Q: One arginine on macrophage migration inhibitory factor from Branchiostoma is contacted by both chains of a designed antibody Fv.

The target is: MPSFVLKTNLARSAIPKDFVTETSKLIADILGKPEGYVCVCVEAELLMSYGGTDAPCCIVNLLSIGKLGLEENKSHTAAICEHVKKHLNIPGDRLYVNFHDMARQDVGRDGTTFAR

The starting Fv is: VH: QVQLVESGGGVVRPGRSLRLSCAASGFTISDYNMNWVRQAPGKGLEWVAYISSYLNKQYYRDSVKGRFTISRDDSKNTLYLQMNSLRTEDTAVYYCARKGFSDDELLLSVIGFPVWGLGTTVTVSS VL: DIVMTQSPLSLSVTPGEPASISCRSSQSLLESDGDIALDWYLQKPGHSPQLLIYLASNRFSGVPDRFSGSGSGTEYTLKISRVEAEDVGVYYCMQHKEFPYTFGQGTKLEIK

The predicted pose of the binder on its target:
């Protein structure tokens, strides 16, 4: 169930081959969820600006059933910013992380929802 | 077979150091959050330390903070607890424990400790 | 720190009779995903602890159905419908909602 989508104006060649799999492990760690339920998507080569310039930037959407909140999201943002800077060389002041707290009834998988 | 086996316990004087090892088999240690839990003779269980699966974030109970260091070596599939400046109150059986996940896909849940080691005894006496 | 308080601390039960152990937390164990971060463990004499009940009410694999867990908020109960000789040991509740993880004091179960 955690869903991580990163949208960036970086060229596809600037995305490390292992970025998707390394990000999957990061998200499982910071949310404390099984990696088998983590889905990571990277959309590269998009038309984007941040602060009026087209210097490298990204938008991250993180969807999760719980494990989000004020103090938790501060920690998640720090970890995600460090990860993105390390692997993509995008500074934390040129990205947003949008957190989406999902109810179990609003997430579907395998022909049903996570609601019992 | 999932198994955890601790070693490195012994008898030492206060102020000395010991390094505990926990060898994991049947699973990859870097896929899980790992813990140390101790039990003083005739007493209850006491959580000691935690290390996260990817970022190696570390958390400690207050009474050991600054003296104990949890770590792991993924190439040896082994968890460690470095115990410095040992005190008599650190006398205990030390267990390693794996934080778990439910196996019910509909639960999608983090659970406590489904896997425990056999324990190794540390005695700190003058 | 979340304080976990068990009662009774000792319990002597006739084989075949029920047993009930309570655990109180100093604050709610409800997590943001709706899970209750409360487990029950049994430590048999001379052995490592073993998980019995996870998330307040779910039996772990291989645990007999005479064990059940219930509760919410700050109050939790472990019940054994018919105590057997193999159930002897010390029972612990533990919270894993926040660090430090904390256990109750333990409840020693003995056979009369």
């Amino acid at each position: 169930m955690p869903s991580f989508v990163l949208k960036t104006n970086l060229a596809r060649s600037a995305i490390p081959k292992d970025f998707v799999t390394e990000t999957s492990k990061l998200i499982a760690d910071i949310l404390g969820k099984p990696e088998g339920y983590v889905c990571v998507c990277v959309e590269a080569e998009l038309l984007m600006s941040y602060g009026g310039t087209d210097a490298p930037c990204c938008i991250v959407n993180l969807l999760s059933i719980g494990k989000l909140g004020l103090e938790e999201n501060k920690s998640h943002t720090a970890a995600i910013c460090e990860h993105v800077k390390k692997h993509l060389n995008i500074p934390g002041d040129r990205l947003y992380v949008n957190f989406h707290d999902m109810a179990r009834q609003d997430v579907g998988r395998d022909g049903t929802t996570f609601a019992r | 077979q999932v198994q955890l086996v601790e070693s490195g316990g012994g008898v030492v004087r206060p102020g000395r150091s010991l390094r505990l090892s926990c060898a994991a088999s049947g699973f990859t240690i870097s896929d899980y959050n790992m813990n140390w839990v101790r039990q003083a003779p005739g007493k209850g269980l006491e959580w000691v330390a935690y290390i996260s699966s990817y970022l190696n974030k570390q958390y400690y109970r207050d009474s050991v903070k600054g003296r104990f260091t949890i770590s792991r070596d993924d190439s040896k599939n082994t968890l460690y607890l470095q115990m410095n400046s040992l005190r008599t109150e650190d006398t205990a059986v030390y267990y390693c424990a794996r934080k778990g996940f439910s196996d019910d896909e509909l639960l999608l849940s983090v659970i406590g400790f489904p896997v425990w080691g056999l324990g190794t005894t540390v005695t700190v006496s003058s | 720190d979340i304080v976990m308080t068990q009662s009774p601390l000792s319990l002597s039960v006739t084989p075949g009779e029920p047993a009930s152990i309570s655990c109180r937390s100093s604050q709610s164990l409800l997590e943001s995903d709706g899970d209750i971060a409360l487990d029950w463990y049994l430590q048999k004499p001379g052995h490592s602890p073993q998980l019995l009940i996870y998330l307040a009410s779910n039996r772990f694999s291989g645990v007999p159905d005479r064990f059940s867990g219930s509760g919410s908020g700050t109050e939790y109960t472990l019940k054994i419908s018919r105590v057997e000789a193999e159930d002897v040991g010390v029972y612990y509740c533990m919270q894993h909602k926040e660090f430090p993880y904390t256990f109750g004091q333990g409840t020693k179960l003995e056979i009369k």

How does that arginine fit into the interface?

A: It is R104, which forms a salt bridge with VL D35 and backbone hydrogen bonds with VL D33 and VH L107. Elsewhere, CDR-H2 lies against the helix carrying D29. All structures and binding effects here are computed, and none is measured. Binder residues carry VH or VL, unprefixed residues are the target's, and numbering is sequential along each chain. The baseline is the best design so far.

Q: Is VH S53→K/L107→T enhancing, neutral or detrimental for affinity?

A: Strongly detrimental, by prediction. In the baseline, VH S53 in CDR-H2 grazes D29, while VH L107 in CDR-H3 bonds to R104 and rests against R116. The variant has no reliable pose, so contacts cannot explain the loss.

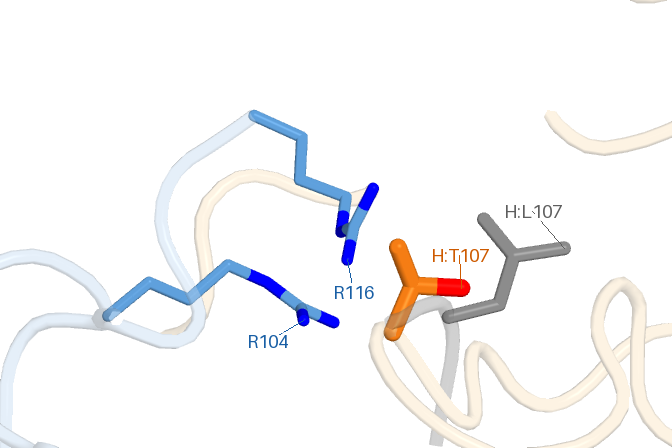
VH L107→T near R104 and R116, with the old side chain gray, the new one orange and target residues blue. Dashes in these pictures mark polar contacts in a single prediction; a bond that most other predictions lack is treated as absent in the text.

Q: True or false: VH E105→F/L106→F binds about as well as the baseline?

A: False; it is predicted to bind far better and becomes the baseline. Both old CDR-H3 residues only brush the target. Now VH F105 packs against R109, T112 and F114, and VH F106 against F114, A115 and R116, with backbone hydrogen bonds to Y37 and R104 respectively. Some contacts go, including the bond from VH K57 to S75. Flat rings plausibly suit this aromatic, arginine-rich patch, though neither change is tested alone.

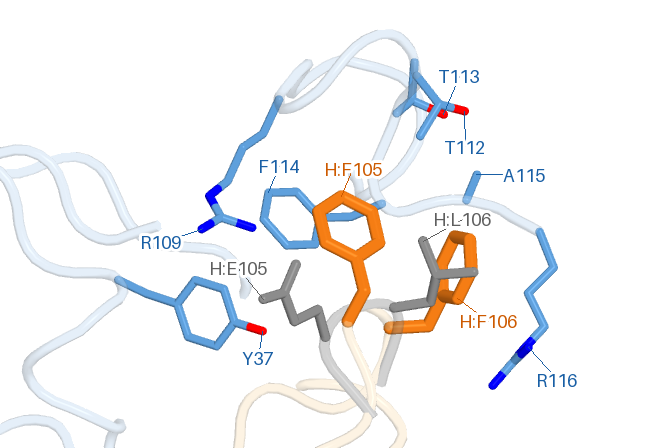
VH E105→F/L106→F beside Y37, R109 and T112 through R116.

Q: Would VH S52→G/F105→E help or hurt?

A: Hurt, and badly, in the prediction. VH G52 lacks the hydroxyl that bonds to D29, and VH E105 gives up the ring's packing, merely skimming Y37. Either loss could matter.

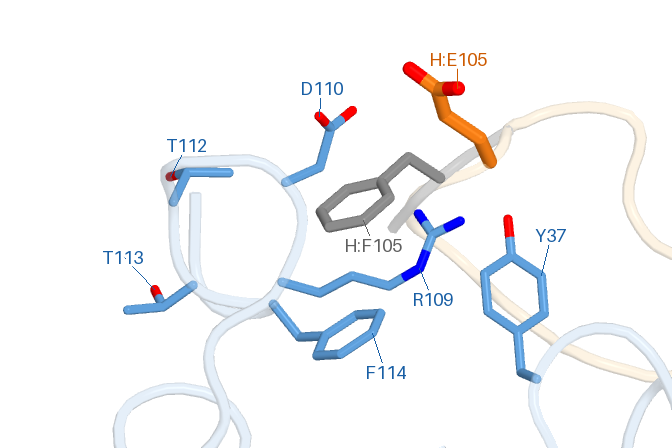
VH F105→E with Y37, R109, T112 and F114.

Q: VH L108→S/VL D33→S is a better binder than the baseline. Agree or disagree?

A: Disagree; computed binding is much worse. VH L108 lies against Y37, I65, R104 and F114, whereas serine keeps only Y37. In CDR-L1, VL S33 loses the aspartate's salt bridge to K33 and its bond with R104. Hydrophobic packing and charge pairing weaken together, so their shares are unknown.

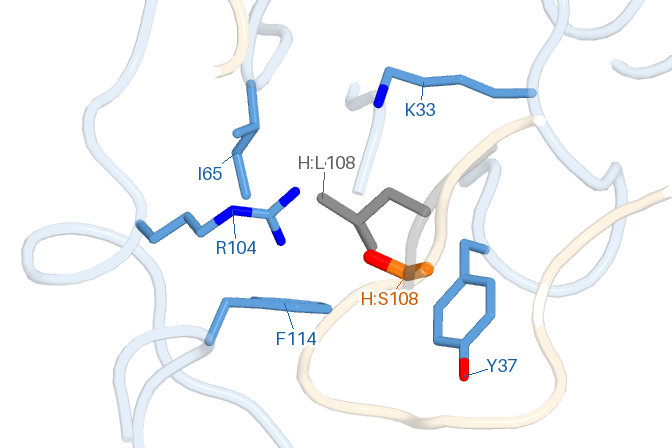
VH L108→S among K33, Y37, I65, R104 and F114.

Q: Would VH F106→Y/L108→F be a step backward?

A: Yes, predicted binding worsens. VH Y106 keeps its other partners but loses A115, and VH Y54 slips off H83. VH F108 meets the same residues as leucine. Extra bulk may fit less comfortably, but the contacts do not settle it.

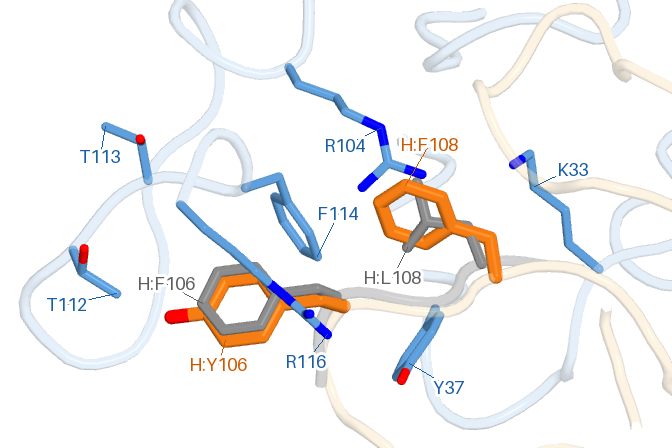
VH F106→Y/L108→F with Y37, R104, F114 and R116.

Q: Might VH N56→G/L107→V be expected to bind more poorly?

A: No; it is expected to bind better, and both changes join the baseline. Before and after, VH position 56 only grazes D29 and VH position 107 only grazes Y37. However, VH V110 gains a backbone-to-backbone hydrogen bond with G32. The smaller residues may let the loops settle differently, an indirect effect that cannot be assigned to either.

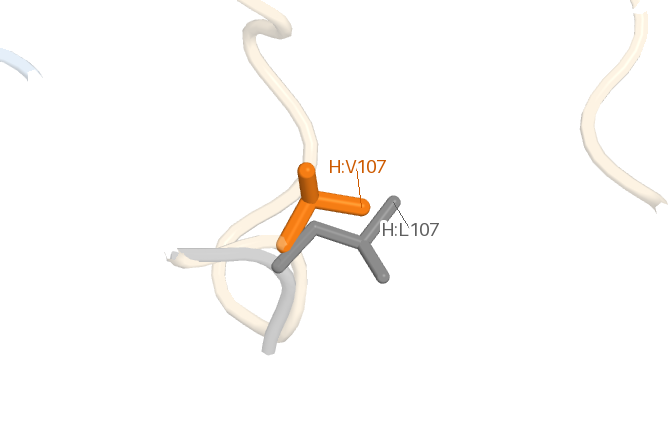
VH L107→V, with no target residue close enough to draw.

Q: How would you classify VL E31→Y/S32→Y: enhancing, neutral or detrimental?

A: Detrimental, by a large predicted margin. In the baseline, VL E31 forms a salt bridge with K67, while VL S32 sits against G66 and bonds to the K67 backbone. Tyrosines remove the charge and add bulk, a plausible cause, although the variant cannot be placed with confidence.

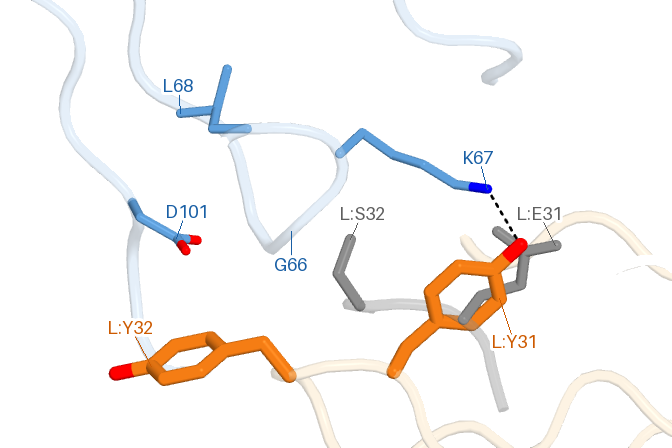
VL E31→Y/S32→Y near G66, K67, L68 and D101.

Q: VH L108→G/F113→R and the baseline bind about equally. True or false?

A: False; modelled binding is far weaker. Glycine loses all the packing of VH L108, the pose shifts, and VH F105 leaves R109 and T112. VH position 113 has no lasting target contact with either side chain, though arginine could disturb the loop from within.

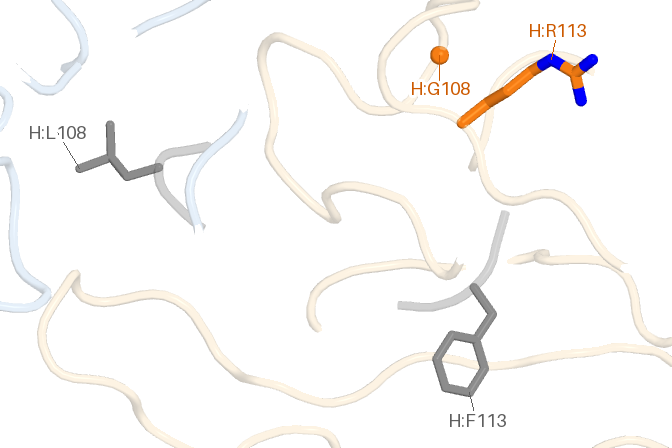
VH L108→G/F113→R, with the old binder laid onto the new pose and no target residue close enough to draw.

Q: Does VH S53→F/F106→H help or hurt the interaction?

A: It is predicted to hurt. VH F53 gains packing against K25, A28 and D29, but VH H106 loses R104 and the stretch from F114 to R116, only brushing T113. The baseline's salt bridge between VH D104 and R116 also goes. The new helix contacts apparently cannot make up for this.

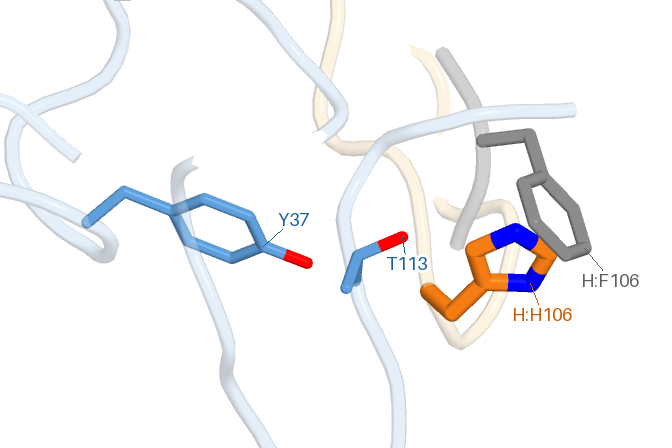
VH F106→H near Y37 and T113, with the old binder laid onto the new pose.

Q: Suppose I claim that VH F105→E/L108→G beats the baseline. Do you agree?

A: I disagree; it is computed to bind far worse. VH E105 does form a salt bridge with R116, but VH D104 loses its own. The ring's broad packing disappears, and VH G108 hardly reaches P34 and Y37. A relocated charge pair seems a poor exchange for that nonpolar surface.

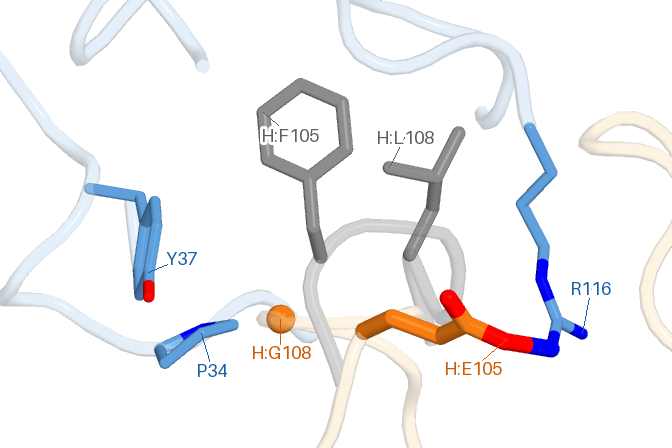
VH F105→E/L108→G with P34, Y37 and R116, the old binder overlaid on the new pose.

Q: Is VH F106→Y/S109→G a step backward?

A: No, the prediction is more like standing still, so the baseline stays. VH Y106 keeps all the phenylalanine's partners, and VH position 109 is peripheral either way. Tyrosine looks tolerable here, which hints that VH L108→F is the costlier half of the earlier pairing, although the backgrounds differ.

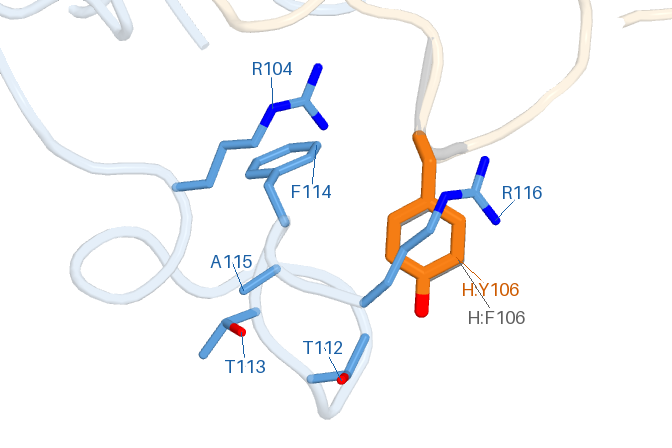
VH F106→Y beside R104 and T112 through R116.

Q: Should we expect poorer binding from VH F101→I/VL S32→Y?

A: Yes, much poorer binding is expected. VH I101 still touches P34, as phenylalanine does. VL Y32 gives up G66 and the bond to the K67 backbone, leaning on D101 instead, and CDR-H3 loses some packing against R104 and A115. Serine probably fits that backbone more closely, but the VH change may contribute.

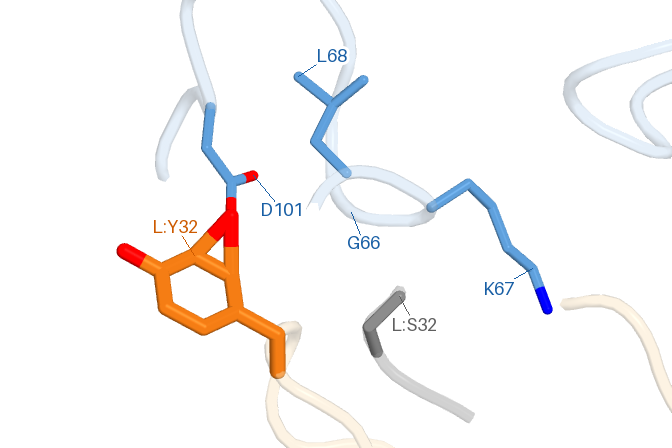
VL S32→Y with G66, K67, L68 and D101.

Q: Enhancing, neutral or detrimental: which is VH S53→E/Y54→R?

A: Severely detrimental, as modelled. VH Y54 hydrogen-bonds with E22 and D29 and lies across K25, L26, D29 and H83. No trustworthy pose emerges for the variant, so losing the ring and placing an acid near D29 are only candidate explanations.

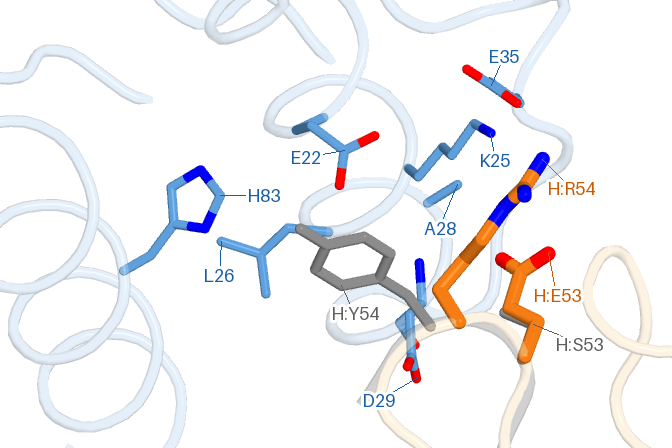
VH S53→E/Y54→R laid onto the earlier pose, near E22, K25, L26, D29 and H83.

Q: Is it true or false that VH S52→H/S53→N roughly matches the baseline?

A: False; predicted affinity falls steeply. VH H52 touches D29 but lacks serine's hydrogen bond, while VH N53 remains marginal. VH F106 also loses A115. Both glycine and histidine at VH position 52 drop the D29 bond, suggesting that it matters, though each comes with another change.

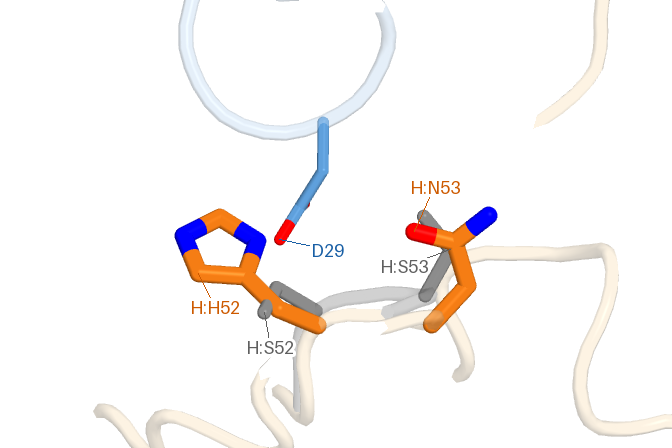
VH S52→H/S53→N beside D29.

Q: Would VH Y54→A/V107→A help or hurt?

A: Hurt greatly, according to the prediction. Alanine cannot span the helix as VH Y54 does, whereas VH V107 has only a glancing contact with Y37 to lose. That points toward the tyrosine, but the variant's placement is too uncertain to confirm it.

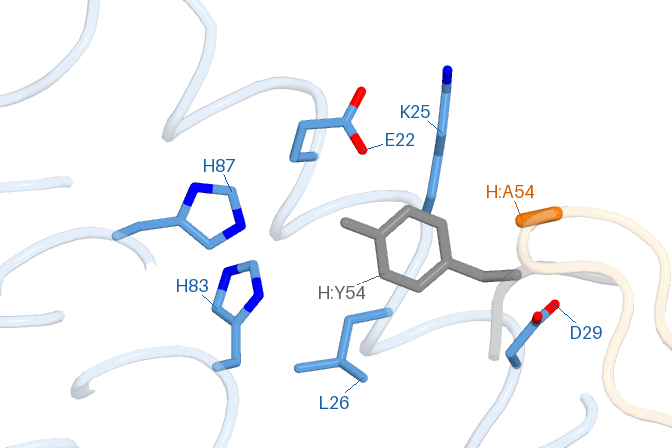
VH Y54→A with E22, K25, L26, D29, H83 and H87.

Q: Which design ranks highest overall?

A: The one carrying VH N56→G/E105→F/L106→F/L107→V. It has a confidently modelled interface and is predicted to bind far better than the start.

Its sequence is: VH: QVQLVESGGGVVRPGRSLRLSCAASGFTISDYNMNWVRQAPGKGLEWVAYISSYLGKQYYRDSVKGRFTISRDDSKNTLYLQMNSLRTEDTAVYYCARKGFSDDFFVLSVIGFPVWGLGTTVTVSS VL: DIVMTQSPLSLSVTPGEPASISCRSSQSLLESDGDIALDWYLQKPGHSPQLLIYLASNRFSGVPDRFSGSGSGTEYTLKISRVEAEDVGVYYCMQHKEFPYTFGQGTKLEIK

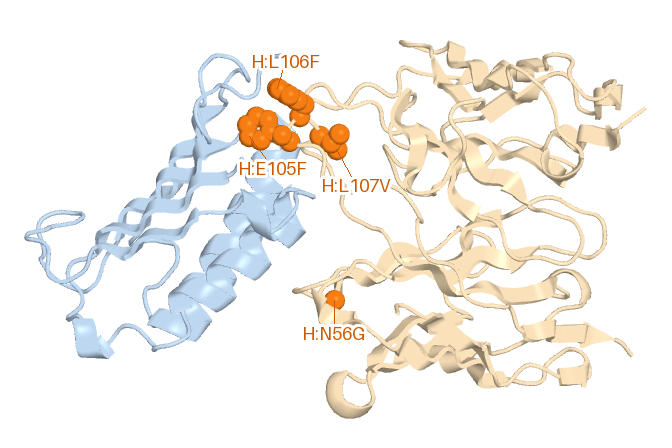
The whole final complex, with the target pale blue, the binder pale orange and side chains that differ from the start as orange spheres.

Q: What does this target want from a binder?

A: The predictions favor aromatic rings at VH positions 105 and 106 against the target's C-terminal stretch, and leucine at VH position 108 among Y37, I65, R104 and F114. Along the D29 helix, they favor the small hydroxyl of VH S52 and the hydrogen-bonding ring of VH Y54. In CDR-L1, the preferred design pairs acidic VL E31, VL D33 and VL D35 with K67, K33 and R104 respectively, and keeps VL S32 small. VH G56 and VH V107 are favored together, probably for loop shape.

Because the changes come in pairs, each single-position preference is an inference. Still, the predictions argue against shrinking VH L108, swapping those aromatic rings for small or charged residues or histidine, removing the CDR-L1 acids, or putting a bulky side chain against G66 and K67.